# Mutating a minibinder against ribose 5-phosphate isomerase B

The target was bacterial ribose 5-phosphate isomerase B.

Target sequence: MIYLGSDHAGYALKERVKSLLTNKGIAFEDLGTDSEVATDYPDYAFAVAEKVSQHELSGESDNLGILVCGSGVGMDIAANKVKGVRAALALTKYMGAQSREHDNANVLVLAGRVIDETTAIEITEAFLGASFTGEERHRRRLQKIADYENKYLNPSA

Starting binder: SKKELKKKMKKLARRIRRLKRQIKRMKKDFVKNIKSIFRKSKSKGKPLDKKQVARIIKAYLFNQKQLKRKLRKAIKKFKKVAKKYKR

In silico complex, binder last:
Amino acid sequence: MIYLGSDHAGYALKERVKSLLTNKGIAFEDLGTDSEVATDYPDYAFAVAEKVSQHELSGESDNLGILVCGSGVGMDIAANKVKGVRAALALTKYMGAQSREHDNANVLVLAGRVIDETTAIEITEAFLGASFTGEERHRRRLQKIADYENKYLNPSA
Amino acid sequence: SKKELKKKMKKLARRIRRLKRQIKRMKKDFVKNIKSIFRKSKSKGKPLDKKQVARIIKAYLFNQKQLKRKLRKAIKKFKKVAKKYKR
């Protein structure tokens, strides 16, 4: 399952992504926003990230998130505050695929004001079509990030 | 107040229209995609990938069901607010 979210700037592109997912045979849950009326992007970043986090922490790694906003920067920052989430702002097809292959990203962030629809669809296809390669160097680097995250969130543990 | 109720009704009406558009758009895109898959299979002389088509149909039905559920909820809420407004 894919969890979708956007702010107002990303709304139109999110609707296009829903058609793409359907056409690829992928079920999704759209967590908002549901119009182009101005909203606060962290609400939707957290809604998606919490769903992904719940699955990730329970060992269910086949549930991903897609966030869409204007620049992508704020959404990316907010999503990465949630434990177990690895959000990747991708501006190119290469970044979309590599975020999965090397960084095991579980949330894709799309910049609806920066990239056109065709590019955004290509990035999404690359992200969804790739999988973590599992090479030792990538696992080691991700473990260092996870260790730091656990230390920061549980300083007395 | 009747002013606040009217504002809520307008917001819900817009949501209802958006949900109807989303349902229609998803059906249009689904039909277009299925036709494209059939055309590519014929033009390339390759047999139709029946498992792929089944997955796409299943996802479409699931995603449409979710949208229709949201639409029913929005209509129900609109009717409730409209009843209060007429009191």

All structures and changes in binding described here were computed, and none was measured.

## Trial 1: R18H

R18H replaced an arginine in the binder's first helix that lay against the target's Asp34 and Ser35, salt-bridging to Asp34 and hydrogen-bonding to its backbone. The mutation was predicted to be tolerated, and the starting design remained the reference. His18 only grazed the target's Tyr11, but the binder's Lys70 now paired with Asp34, perhaps compensating.

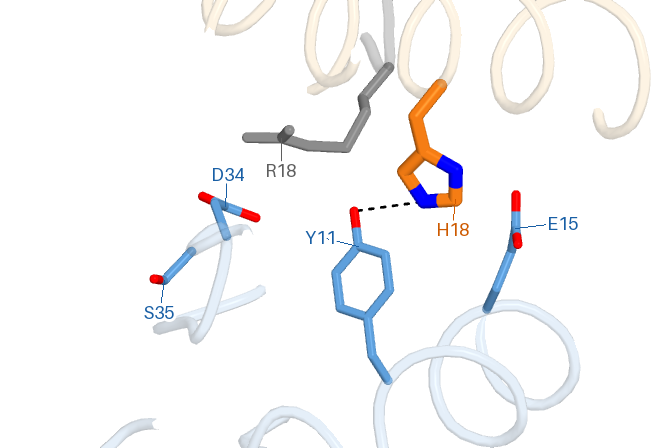
R18H near the target's Tyr11, Glu15, Asp34 and Ser35, with the old side chain gray, the new one orange and target residues blue. Here and below, any dashes link polar atoms that lie close in one sampled model; only those that persist from model to model count as bonds in the text.

## Trial 2: Q22R, D29S, K70H

The binder's Gln22 hydrogen-bonded to the target's Tyr11 and Lys18, Asp29 to Ser19, and Lys70 to the backbone of Asp30. Making Q22R, D29S and K70H together was predicted to be damaging. No reliable complex emerged, and this trial could not separate their effects.

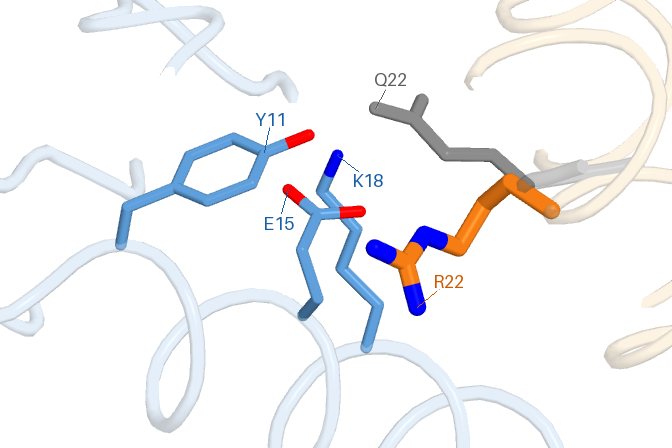
Q22R with the target's Tyr11, Glu15 and Lys18.

## Trial 3: R18E, I56V, F62Y

R18E reversed the charge facing the target's Asp34, while I56V and F62Y altered second-helix residues resting on its Asn23 and its Met1 and Ala27, respectively. The set was predicted to be tolerated but was not kept. Glu18 hydrogen-bonded to the target's Tyr11, Val56 made only glancing contact, and Tyr62 packed as phenylalanine had. Again, Arg18 looked dispensable.

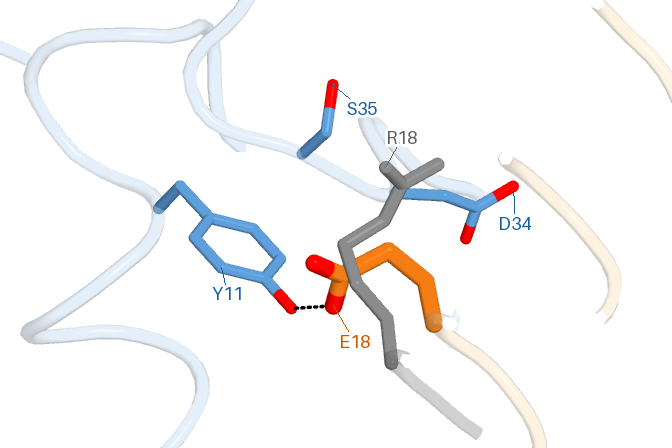
R18E beside the target's Tyr11, Asp34 and Ser35.

## Trial 4: Q22R

Q22R alone replaced the glutamine that bonded to the target's Tyr11 and Lys18 and lay against Glu15. The prediction was damaging, with no dependable pose. Arginine may be too long here, or repelled by the target's Lys18; either could also account for trial 2.

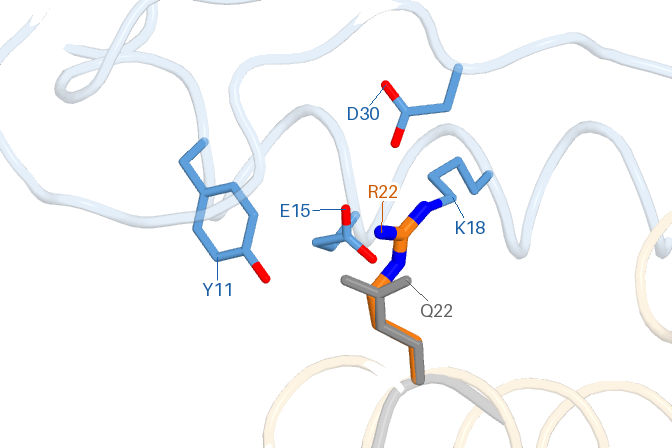
Q22R laid onto the earlier design's pose, with the target's Tyr11, Glu15, Lys18 and Asp30.

## Trial 5: K11H, N33G, F62H

K11H changed a lysine with no lasting target contact, N33G removed a side chain bonded to the backbone of the target's Asn23, and F62H exchanged the ring on its Met1 and Ala27. Predicted to be advantageous, the combination became the reference. His62 preserved the packing, Gly33 scarcely reached Asn23, and His11 made no stable contact. The binder's Gln22 traded its bond to the target's Lys18 for one to Glu15. No single mutation could be credited.

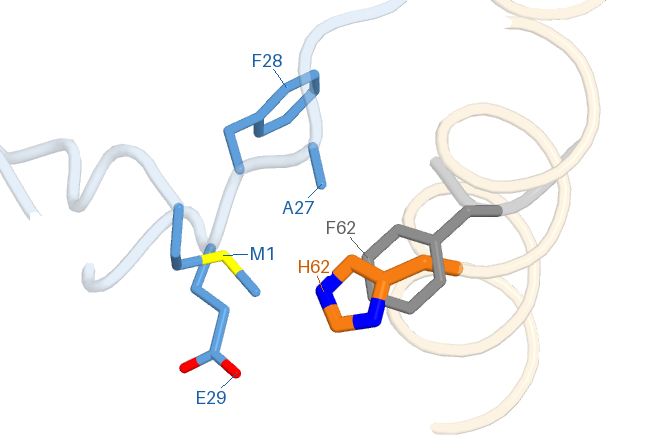
F62H with the target's Met1, Ala27, Phe28 and Glu29.

## Trial 6: M26L

M26L put a branched side chain in place of the flexible methionine lying on the target's Phe28. It was predicted to be severely damaging, and no convincing complex formed. Leucine may have fitted poorly among the neighbors it had in this design.

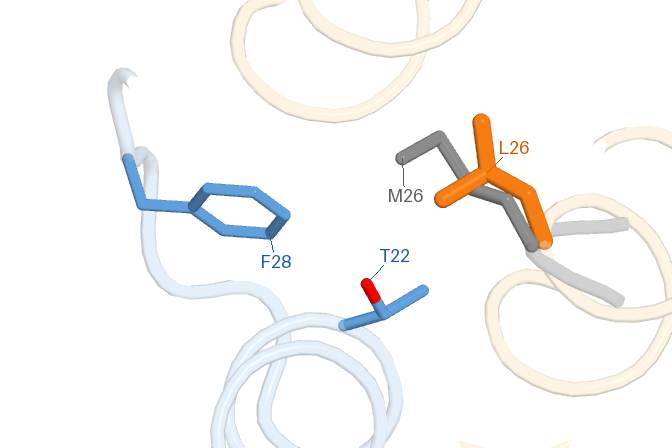
M26L near the target's Thr22 and Phe28.

## Trial 7: A59M

A59M enlarged an alanine nestled against the target's Gly25, Ile26 and Ala27. This was predicted to be highly damaging. The binder had no reliable pose, probably because its helix ran too close to that loop to admit methionine.

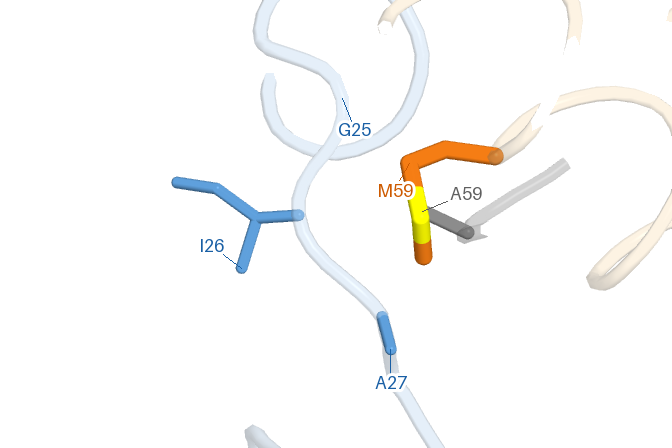
A59M against the target's Gly25, Ile26 and Ala27.

## Trial 8: F30N

F30N replaced a phenylalanine that just brushed the target's Thr22. The change was predicted to be tolerated, leaving the reference in place. Asn30 was equally peripheral, so the ring apparently contributed little to the interface.

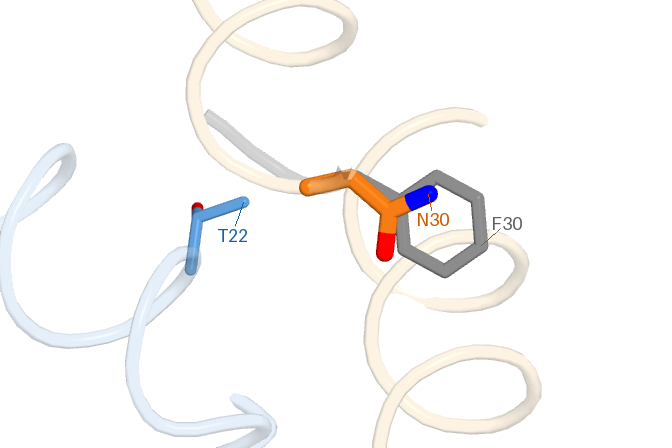
F30N and the target's Thr22.

## Trial 9: D29A

D29A trimmed an aspartate that hydrogen-bonded to the target's Ser19 and packed against Ser19 and Thr22. The mutation was predicted to be advantageous and was carried forward. Ala29 kept the packing, and the binder's Asn63 regained a hydrogen bond to Thr22. Alanine favors helices and avoids burying a charge, which may have outweighed the lost bond.

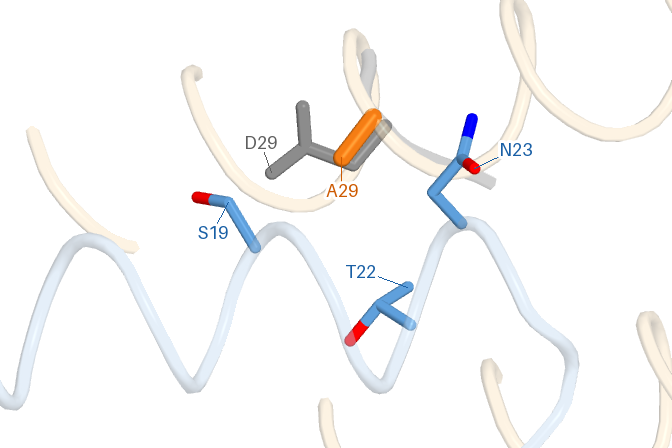
D29A with the target's Ser19, Thr22 and Asn23.

## Trial 10: R15L, A29Y, K70A

R15L and K70A removed salt bridges to the target's Asp34 and Asp30, respectively, while A29Y enlarged the residue on its Ser19 and Thr22. Together they were predicted to be very damaging. No credible pose remained; crowding by tyrosine, lost charge pairing or both could be responsible.

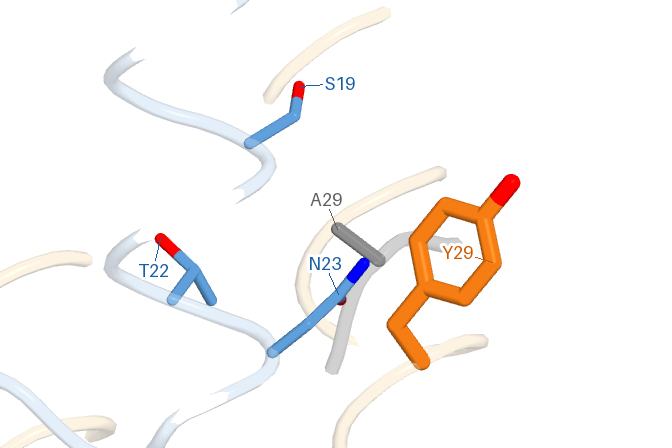
A29Y with the target's Ser19, Thr22 and Asn23.

## Trial 11: Q22S

Q22S shortened the glutamine then bonded to the target's Tyr11 and resting on Glu15. An advantageous prediction made this the new reference. Ser22 hydrogen-bonded to Glu15, which also gained a salt bridge from the binder's Arg25. Taken with the arginine result, this suggested a site suited to a small polar group.

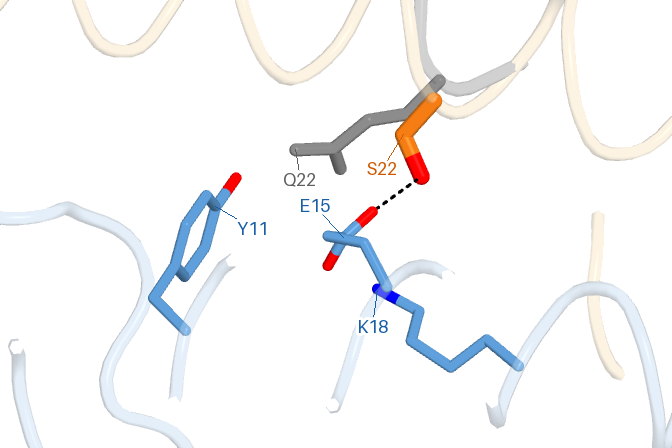
Q22S among the target's Tyr11, Glu15 and Lys18.

## Trial 12: R15N

R15N removed the arginine that lay against the target's Asp34 and salt-bridged to it. The substitution was predicted to be tolerated and was not adopted. Asn15 hardly reached Asp34, so that ion pair seemed optional, perhaps because water competes well for exposed charges.

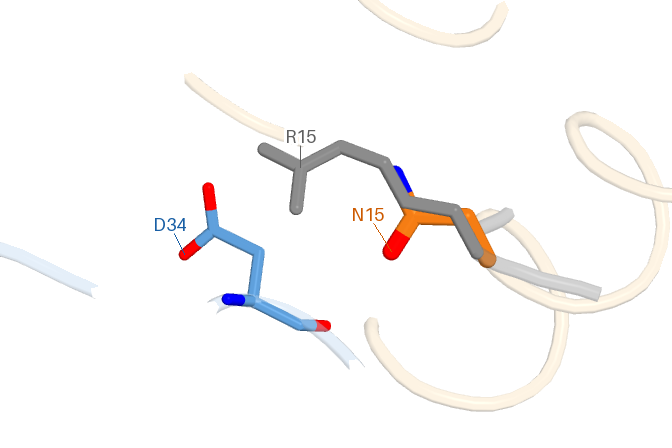
R15N beside the target's Asp34.

## Trial 13: M26L, I56V

The binder's Met26 now touched the target's Lys18, Thr22 and Phe28, and Ile56 touched Gly25. Pairing M26L with I56V was predicted to be advantageous, and both were kept. Leu26 and Val56 retained those contacts, while the binder's Gln52 gained a hydrogen bond to the backbone of the target's Lys24.

The contacts did not explain the reversal from trial 6. The smaller residues now at binder positions 22, 29 and 56 may have let the helices settle so that leucine fitted.

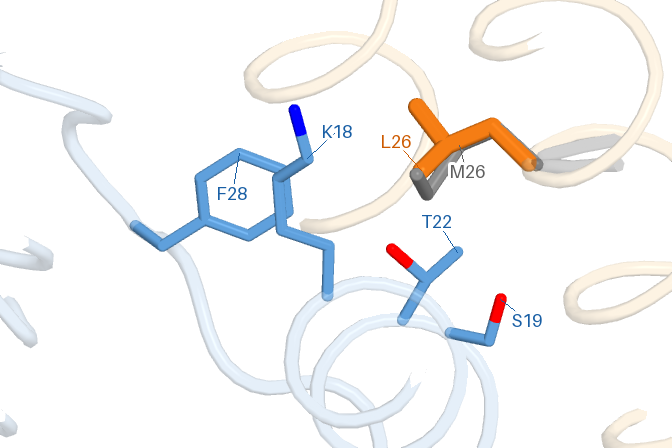
M26L with the target's Lys18, Ser19, Thr22 and Phe28.

## Trial 14: R18N

R18N replaced an arginine that by now packed on the target's Tyr11 and Glu36 and salt-bridged to Glu36. This was predicted to be advantageous and joined the reference. Asn18 stayed on Tyr11 and hydrogen-bonded to Glu36 and the Asp34 backbone. Elsewhere, the binder's His11 reached the target's Val37, and both Ser22 and Leu67 engaged its Lys18. A compact amide may fit this loop better than the other side chains tried, although histidine and glutamate were tested in an earlier design.

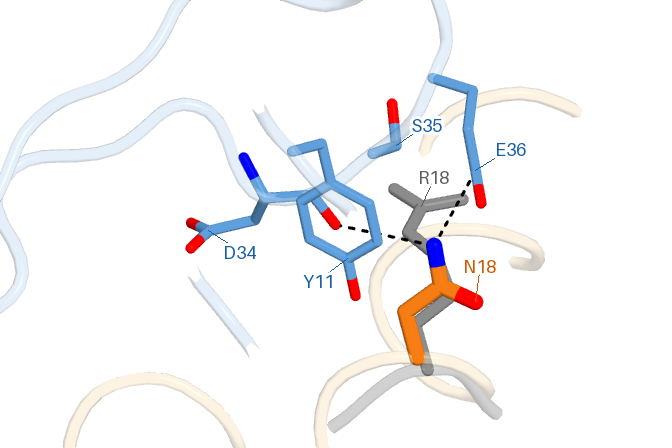
R18N with the target's Tyr11, Asp34, Ser35 and Glu36.

## Trial 15: L26F

L26F introduced a ring where leucine packed on the target's Lys18, Thr22 and Phe28. The predicted effect was strongly damaging. Phe26 touched Ser19 instead of Thr22, and the binder's Ser22, Gln52 and Tyr60 lost contacts with the target's Lys18, Lys24 and Thr22, respectively. The ring probably wedged the surfaces apart.

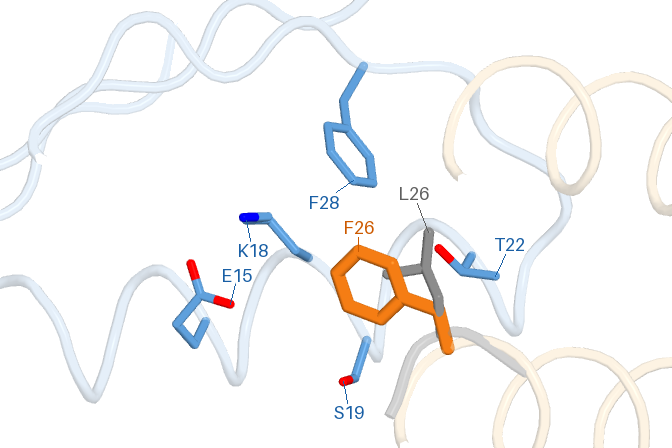
L26F with the target's Glu15, Lys18, Ser19, Thr22 and Phe28.

## Trial 16: L26Y

L26Y placed a hydroxyl-bearing ring at the same contact with the target's Lys18, Thr22 and Phe28. It too was predicted to be severely damaging. Tyr26 hydrogen-bonded to the target's Glu15 and Lys18, but the binder's Ser22 and Gln52 again lost their bonds, and its Arg14 lost a salt bridge to the target's Glu36. The new bonds apparently could not offset the bulk.

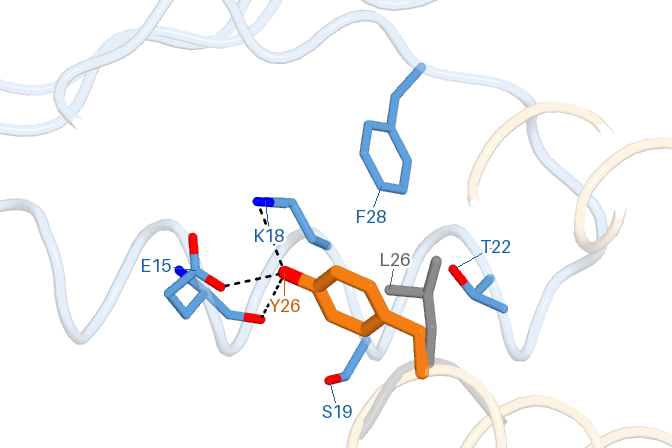
L26Y with the target's Glu15, Lys18, Ser19, Thr22 and Phe28.

## Trial 17: R25L, N63P, K70Y

R25L removed the salt bridge to the target's Glu15, and K70Y those to its Asp30 and Asp34. N63P replaced an asparagine hydrogen-bonded to the target's Thr22 and the backbone of Ile26 and Phe28. The set was predicted to be heavily damaging and gave no trustworthy pose. Proline could have both erased those bonds and distorted the helix, but its effect was not isolated.

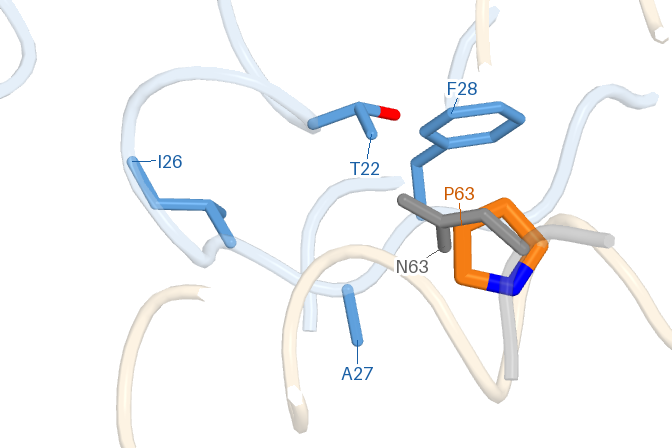
N63P laid onto the earlier design's pose, with the target's Thr22, Ile26, Ala27 and Phe28.

## Trial 18: F38K

F38K changed a phenylalanine with no persistent target contact. The mutation was predicted to be tolerated and was not retained. Lys38 also stayed clear of the target, consistent with a position outside the interface, although the binder's Gln52 lost its bond to the target's Lys24.

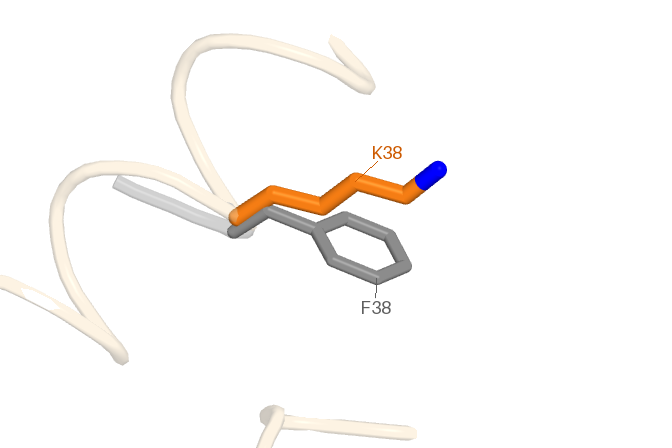
F38K, with no target residue close enough to be drawn.

## What the predictions favor

The best design came from trial 14 and carried K11H, R18N, Q22S, M26L, D29A, N33G, I56V and F62H. Its modelled interface was confident, and it was predicted to bind far better than the starting design.

Final binder: SKKELKKKMKHLARRIRNLKRSIKRLKKAFVKGIKSIFRKSKSKGKPLDKKQVARVIKAYLHNQKQLKRKLRKAIKKFKKVAKKYKR

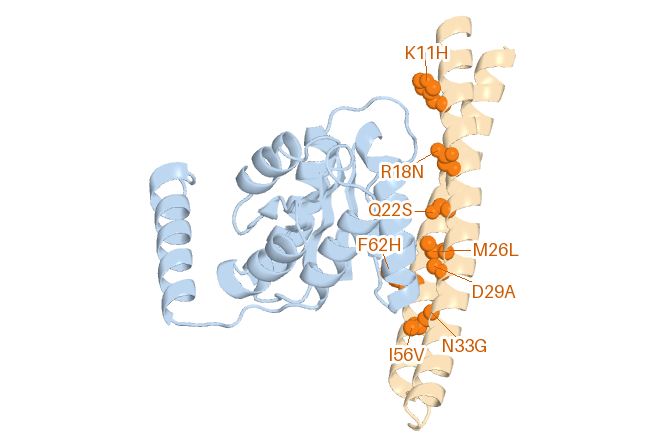
The final complex, with the target pale blue, the binder pale orange and side chains that differ from the start as orange spheres.

The predictions favored compact side chains against the target's helix from Glu15 to Thr22: serine at binder position 22, alanine at 29 and, alongside Val56, leucine at 26, reaching the target's Phe28. On the second helix, Ala59 lay close to the target's Gly25 loop, while His62 and Asn63 bonded to the backbone of the adjoining strand.

The target's acidic residues were met by polar partners: the binder's Asn18 at Glu36, Arg25 at Glu15, and Lys70 at Asp30 and Asp34. Arg25, Asn63 and Lys70 seem worth keeping, though each was changed only in combination. Binder positions 15, 30 and 38 accepted substitution.

The predictions chiefly disfavored added bulk where the surfaces meet closely: arginine at binder position 22, aromatic rings at 26, methionine at 59 and possibly tyrosine at 29.